Client: The target is a UrcA family protein from Pseudomonadota: MTRALLFAALLATAVLPGTARAAEEADDTKRAETIQGLVRIVGAQAGIVLYCRKLYTIDDTVSEGLSRTVRRALDAALGRPRARNAIAEEGRRVAGEIAAVGAEQWCADQRDILNTDGVRVFID

The starting design is a 63-residue minibinder: QSKKITNKEVLEFLDMFDKRFDEIAANDDGESADEQLDELLKKLKKVLEDFNFAGMFEGAKNQ

Here is the predicted structure of the unmutated complex.
Amino acid sequence: MTRALLFAALLATAVLPGTARAAEEADDTKRAETIQGLVRIVGAQAGIVLYCRKLYTIDDTVSEGLSRTVRRALDAALGRPRARNAIAEEGRRVAGEIAAVGAEQWCADQRDILNTDGVRVFID
Amino acid sequence: QSKKITNKEVLEFLDMFDKRFDEIAANDDGESADEQLDELLKKLKKVLEDFNFAGMFEGAKNQ
Repeated sequence: MTRALLFAALLATAVLPGTARAAEEADDTKRAETIQGLVRIVGAQAGIVLYCRKLYTIDDTVSEGLSRTVRRALDAALGRPRARNAIAEEGRRVAGEIAAVGAEQWCADQRDILNTDGVRVFID
Repeated sequence: QSKKITNKEVLEFLDMFDKRFDEIAANDDGESADEQLDELLKKLKKVLEDFNFAGMFEGAKNQ
């Protein structure tokens, strides 16, 4: 019946982990995701230009405009050497994907994606 | 869901981003320019994700 216990808390200053540090890591992650998304866009446009013109009509003005603006953004964000390297790596990844899937299927997939909700890079 | 963006509208957005990059470059204020660049990159990514199907259209309000 009697439980008159003092839980005298020794105050362990509860510590810390950096909520601020977690927020900084989240910001760095979002920036990296932004950059990777831009790199993917440049790589996809390069793949479309190099491999899909035989199969479909491409709006070169839109495709070149996308590529130019996004490359400019990557140069500003990473500096030119790192931007060039990131774009080259993605270009190789896209070329490997096209080789594995086949250009006919890969280009049809890009066309379906872009023409459903994306930019009209494929005119027809 | 909004109506589809036209290629003319895409080119106008790209031109707007290019001009904004020019303004940031001309500013020559390193600290302010870096903050403006980060905002512009986030905006560019979001607009381009919407162009490339990717962006969640605000997730909760896409109905």

Where does it sit?

Consultant: Every structure here is modeled, and every outcome is a prediction from those models rather than a measurement. The binder's first helix runs along the target from Asp59 to Ala73, offering acidic side chains to Arg72. Its second helix meets target Arg31, Thr34, Leu38 and Ile41, as well as Ala76 and Ala77. Binder loops approach a target loop around Asp117 to Arg120.

Client: What does p.Leu14Ala do to the binder?

Consultant: It is predicted to be deleterious. Leu14, in the first helix, lies against target Gly65, Leu66 and Thr69. Alanine probably leaves that surface poorly covered, though the variant has no reliable pose to inspect. The start remains the working design.

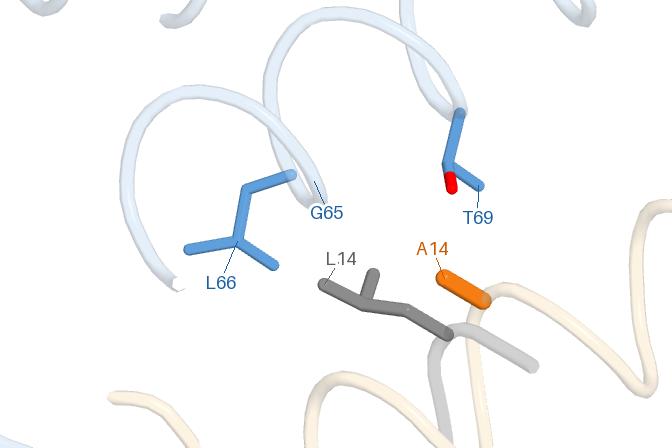
The p.Leu14Ala site, with the old side chain gray, the new one orange, and target Gly65, Leu66 and Thr69 blue. In every panel, a dashed line is a polar contact in that particular model; the discussion ignores those that don't recur across predictions.

Client: And p.Asp22Glu + p.Leu44Ser?

Consultant: That variant is far less likely to bind, by the model, and is set aside. Binder Asp22 forms a salt bridge with target Arg72, while Leu44, in the second helix, touches target Leu38 and Thr69. The new contacts are uncertain. Small, polar serine may undo hydrophobic packing, but this pair cannot separate the two effects.

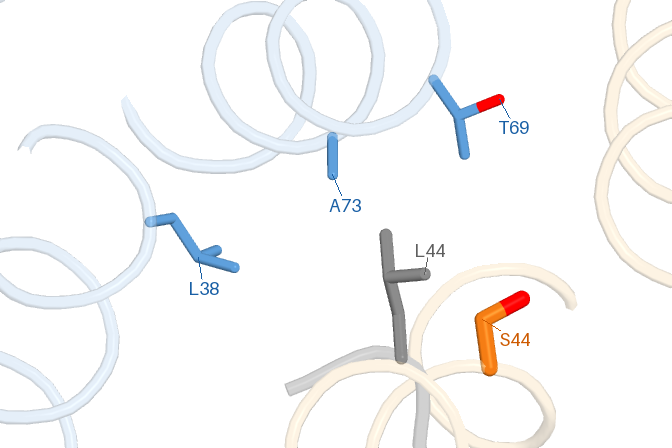
The p.Leu44Ser replacement beside target Leu38, Thr69 and Ala73.

Client: What about p.Phe53Gly?

Consultant: The prediction is neutral, and it is not kept. This loop phenylalanine has no consistent target partner, and glycine only grazes target Asp117. Binder Lys4 gains hydrogen bonds to the target backbone at Leu114 and Gly118, without net benefit.

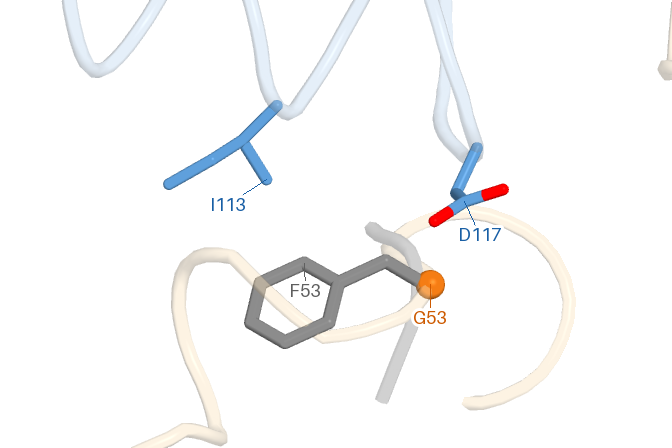
The p.Phe53Gly replacement with target Ile113 and Asp117.

Client: And p.Phe53Ile at the same place?

Consultant: It is also predicted to be neutral. Isoleucine reaches target Val119, where phenylalanine makes no lasting contact, but this position seems to contribute little in the starting design. Phe53 stays.

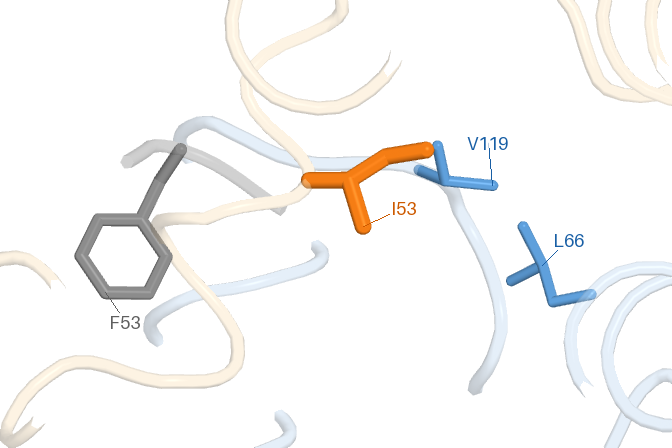
The p.Phe53Ile replacement near target Leu66 and Val119, with the old binder laid onto the new pose.

Client: How does p.Leu37Asp fare?

Consultant: By the model, it is less likely to bind. Leu37, in the second helix, rests on target Ala76, and with aspartate the binder cannot be placed confidently. A carboxylate is presumably a poor partner for alanine's nonpolar methyl group, so leucine remains.

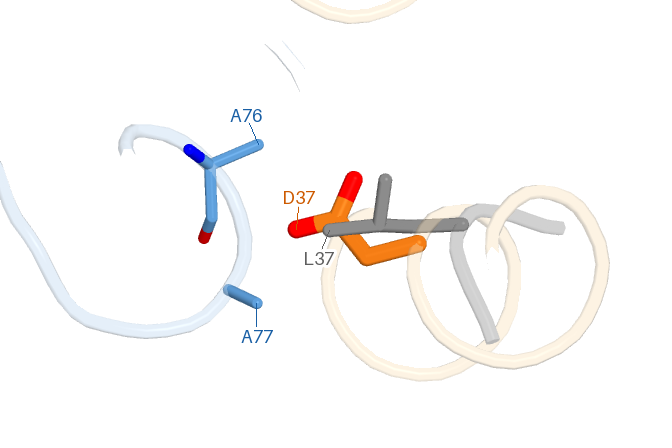
The p.Leu37Asp replacement beside target Ala76 and Ala77.

Client: What happens with p.Leu14His + p.Asn52Val?

Consultant: The pair is predicted to be strongly deleterious and is dropped. Binder Leu14 covers target Gly65, Leu66 and Thr69, whereas loop residue Asn52 only skims target Ile113, Leu114 and Gly118. No dependable pose emerges afterward. Polar histidine, like short alanine, may fit leucine's place badly, although valine could share the blame.

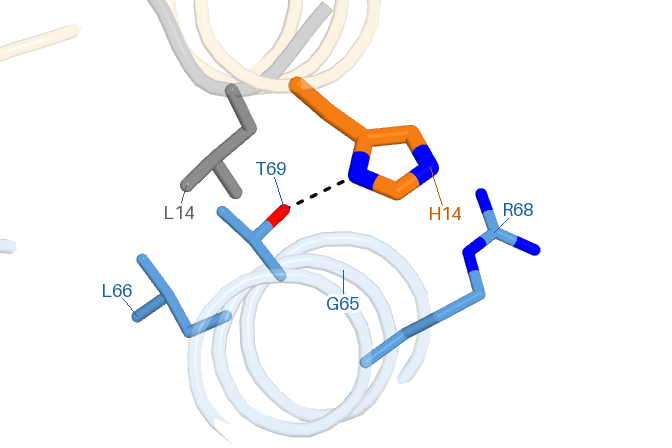
The p.Leu14His replacement with target Gly65, Leu66, Arg68 and Thr69.

Client: And p.Phe51Asn?

Consultant: This one is predicted to be beneficial and becomes the working design. The loop phenylalanine touches target Val119, and asparagine touches Gly118 as well. Binder Asn52 gains a hydrogen bond to target Thr116, binder Phe53 meets target Ile41, and binder Asp18 packs against target Arg72. A smaller, polar residue may let the binder's loop settle more closely.

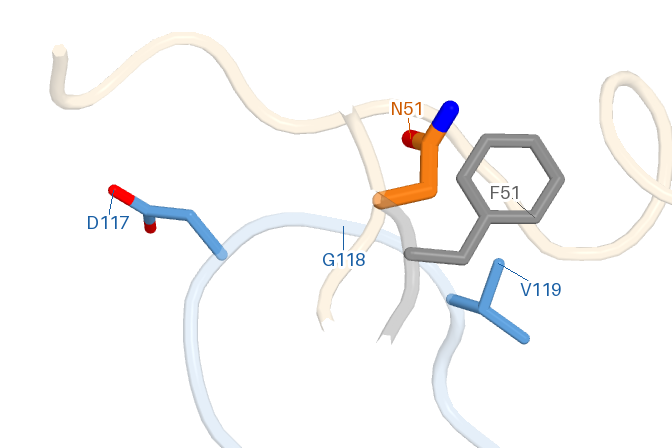
The p.Phe51Asn replacement beside target Asp117, Gly118 and Val119.

Client: What of p.Asn7Ser + p.Lys45Phe?

Consultant: The model makes it less likely to bind, so neither is kept. Asn7, in the first helix, hydrogen-bonds to target Asp59 and the Arg120 backbone and touches Val62; shorter serine hardly reaches them. In the second helix, Phe45 keeps lysine's contact with target Thr34 and adds Gly37, Leu38 and Ile41. However, the pose shifts and binder Asn52 loses its bond to target Thr116. Lost hydrogen bonds may outweigh the added packing, but neither replacement is isolated.

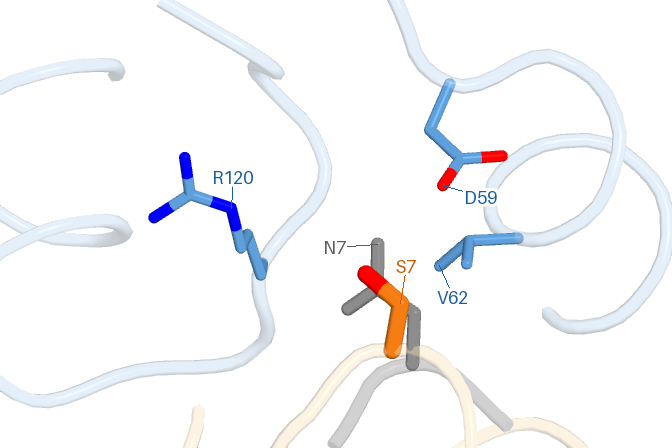
The p.Asn7Ser replacement with target Asp59, Val62 and Arg120.

Client: How about p.Phe21Leu?

Consultant: It is far more likely to bind, by the model, and joins Asn51 in the working design. Phe21, in the first helix, sits on target Ala73 and Ala76, while leucine leans on Arg72. Binder Phe17 now reaches target Thr69 and Ala73, and binder Ile5 forms a backbone hydrogen bond with target Gly118, although some contacts gained with Asn51 disappear. Removing the bulky ring plausibly lets the helix seat better.

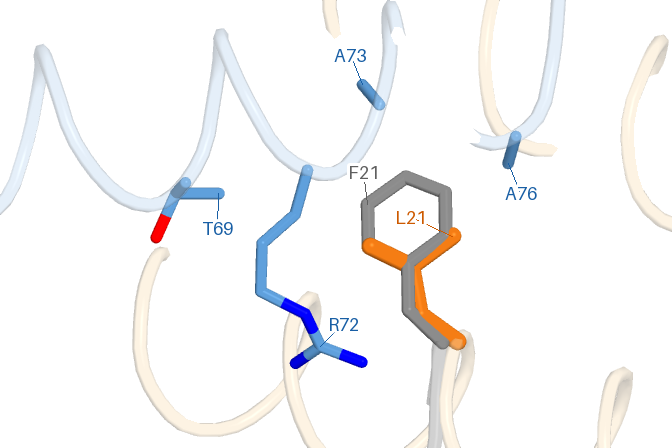
The p.Phe21Leu replacement among target Thr69, Arg72, Ala73 and Ala76.

Client: And p.Phe57Tyr?

Consultant: It is predicted to be strongly deleterious. Binder loop residue Phe57 nestles among target Thr34, Gly37, Leu38 and Ile41. Tyrosine moves to target Gln110, the pose changes, and the new contacts of binder Ile5 and Phe17 are lost. That largely nonpolar patch may not accommodate a hydroxyl at the ring's tip. Phe57 stays.

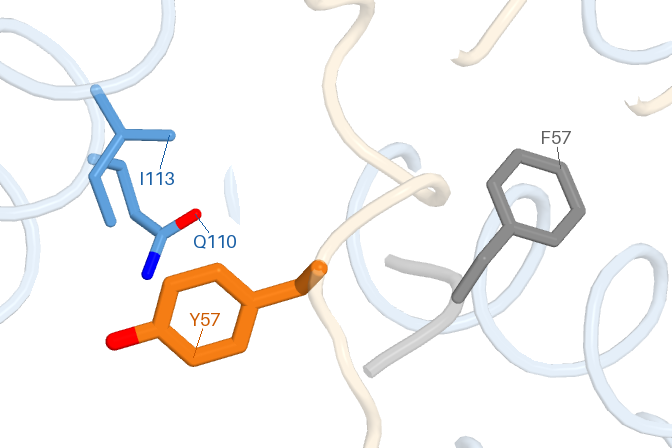
The p.Phe57Tyr replacement near target Gln110 and Ile113, with the old binder laid onto the new pose.

Client: What does p.Ile5Thr + p.Leu48Tyr give?

Consultant: A variant much less likely to bind, by the model, and not carried forward. Threonine in the binder's loop loses Ile5's backbone bond to target Gly118. Tyr48, in the second helix, retains leucine's contacts with target Ile41 and Leu66, adding Val70 and a hydrogen bond to the Leu66 backbone. The binder shifts, perhaps to fit the larger ring, though either replacement could be responsible.

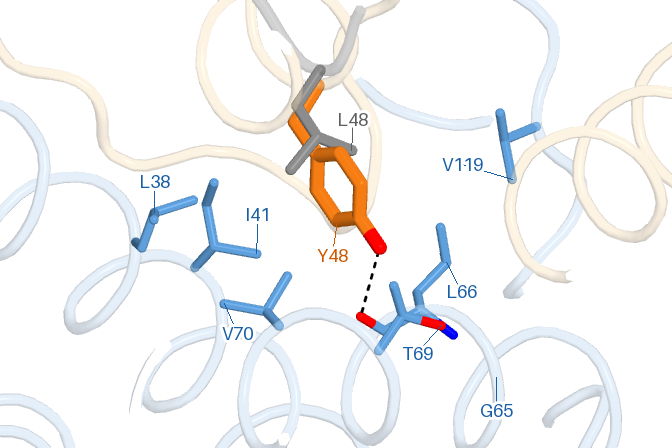
The p.Leu48Tyr replacement amid target residues including Ile41, Leu66 and Val70.

Client: And p.Lys45His?

Consultant: The prediction is strongly deleterious, so lysine stays. Both side chains touch target Thr34, and the local contacts do not explain the drop. Farther off, binder Leu48 loses target Ile41, and binder Ile5 switches its backbone bond from target Gly118 to Val119.

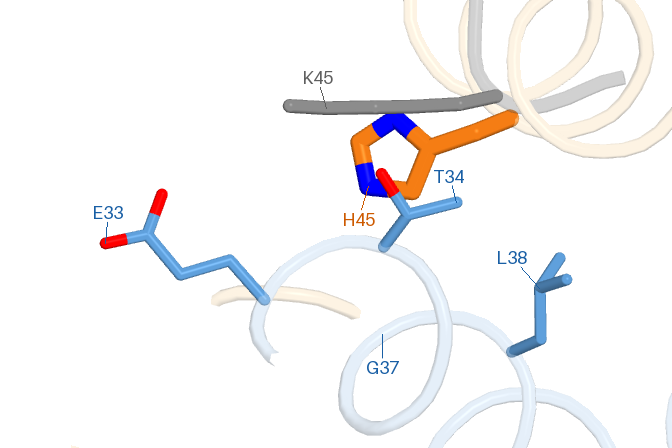
The p.Lys45His replacement with target Glu33, Thr34, Gly37 and Leu38.

Client: What about p.Asn52Asp?

Consultant: By the model, binding becomes far less likely, and the replacement is rejected. In the working design, Asn52 hydrogen-bonds to the target backbone at Thr116, Asp117 and Val119. Aspartate merely brushes target Gly118. Its shape is similar, but it lacks the amide's hydrogen-bond donor, which probably serves backbone carbonyls here.

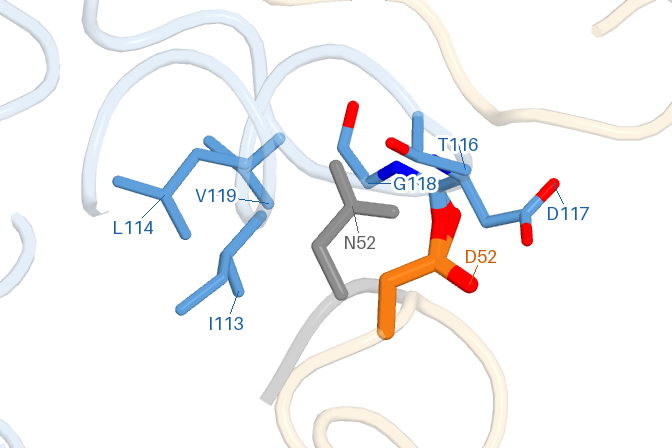
The p.Asn52Asp replacement beside target Thr116, Asp117, Gly118 and Val119.

Client: And p.Asn52Glu?

Consultant: That too is predicted to be strongly deleterious and is left out. Glutamate touches and hydrogen-bonds to target Thr116 but loses asparagine's bonds to the backbone. Extra reach apparently cannot make up for the missing donor.

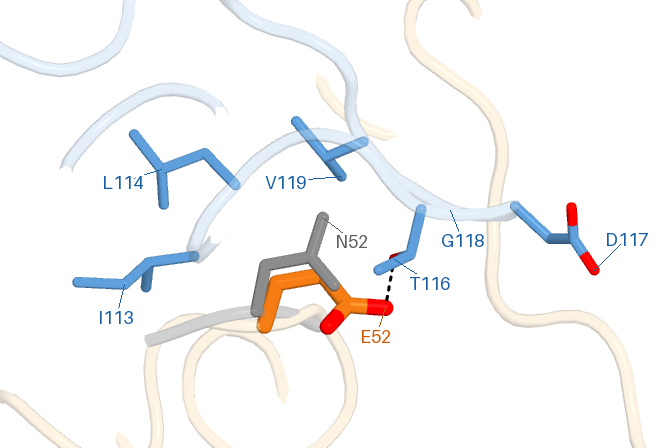
The p.Asn52Glu replacement with target Ile113, Leu114 and Thr116 to Val119.

Client: How does p.Val10Phe + p.Met56Tyr compare?

Consultant: The pair is predicted to be beneficial, and both enter the working design. In the first helix, Val10 touches only target Val119, while phenylalanine adds Val62 and Leu66. Binder loop residue Met56 meets target Gly37, Arg40 and Ile41, with a backbone bond to Arg40; tyrosine covers Arg40, Ile41 and Ala44 and hydrogen-bonds to Gln110. Both rings may fill spare room, despite some contacts lost elsewhere, but neither can be credited alone.

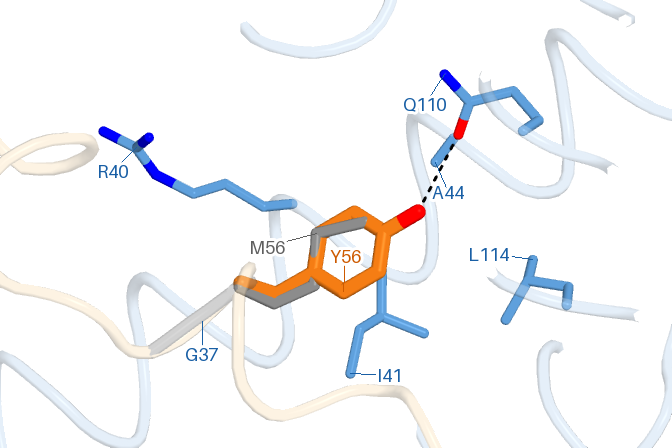
The p.Met56Tyr replacement among target Arg40, Ile41, Ala44 and Gln110.

Client: What of p.Phe57Trp?

Consultant: It is about equally likely to bind, by the model, so Phe57 remains. Tryptophan keeps phenylalanine's packing and adds hydrogen bonds to the target backbone at Glu33 and Thr34, while binder Tyr56 loses its bond to target Gln110. Size alone therefore seems not to explain tyrosine's result here.

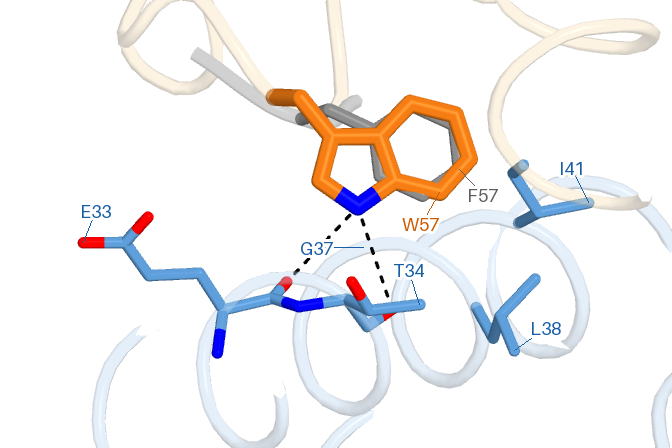
The p.Phe57Trp replacement with target Glu33, Thr34, Gly37, Leu38 and Ile41.

Client: And p.Asn52His?

Consultant: It is predicted to be strongly deleterious and is not adopted. Histidine bonds to target Thr116 and the Asp117 backbone but loses asparagine's backbone bonds at Thr116 and Val119. Since histidine can donate hydrogen bonds, the amide's size and geometry probably matter too.

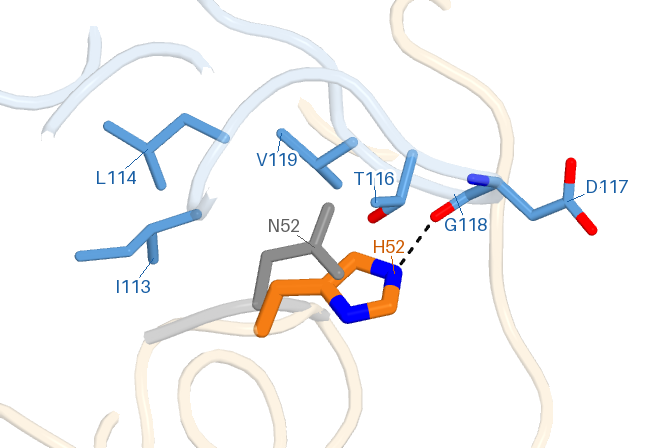
The p.Asn52His replacement beside target Thr116, Asp117, Gly118 and Val119.

Client: What about p.Asp22Gly?

Consultant: The prediction is neutral, and Asp22 stays. Glycine gives up the first-helix salt bridge to target Arg72 and scarcely contacts it, so that bridge looks dispensable, perhaps because binder Asp18 also pairs with this arginine. This points toward p.Leu44Ser in the earlier pair, without proving it.

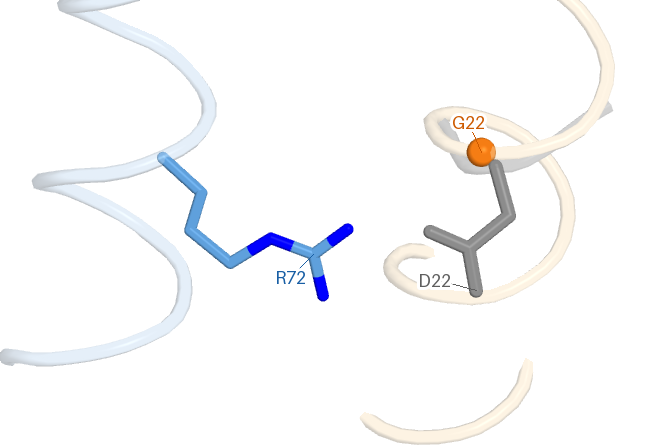
The p.Asp22Gly replacement beside target Arg72.

Client: Which design ranks highest overall?

Consultant: The one carrying p.Val10Phe + p.Phe21Leu + p.Phe51Asn + p.Met56Tyr. By the model, it is far more likely to bind than the start, and its interface is confidently predicted. Its sequence is: QSKKITNKEFLEFLDMFDKRLDEIAANDDGESADEQLDELLKKLKKVLEDNNFAGYFEGAKNQ

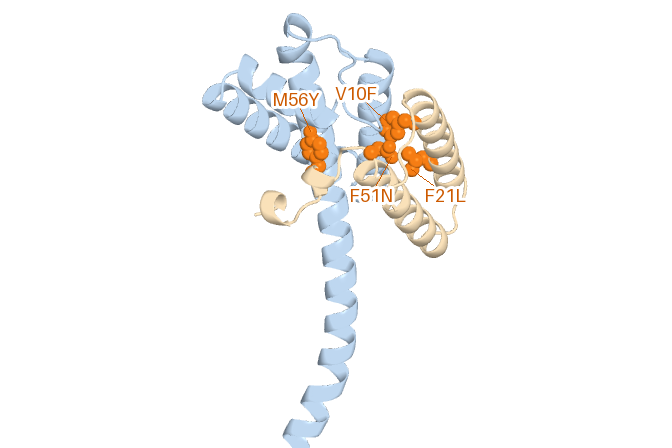
The whole final complex, with the target pale blue, the binder pale orange, and side chains that differ from the start as orange spheres.

Client: So what does this target want from a binder?

Consultant: The predictions favor nonpolar side chains of fitting size along the target helix from Val62 to Ala77: binder Leu14, Leu37, and leucine over phenylalanine at 21. Binder Phe10 and Tyr56 are favored as a pair. Against the target loop at Thr116 to Val119, they favor Asn51 and especially the hydrogen-bonding amide of Asn52. The target patch from Thr34 to Ile41 suits phenylalanine or tryptophan at binder position 57, with lysine at 45. Support for keeping binder Ile5, Asn7, Leu44 and Leu48 comes only from paired replacements.

The predictions argue against alanine at binder position 14, aspartate at 37, histidine at 45, tyrosine at 57, and acids or histidine at 52. Position 22 tolerates losing its charge. Position 53 is tolerant in the starting design, but in the final one it lies against target Ile41, Leu66, Leu114 and Val119, so that freedom may not carry over.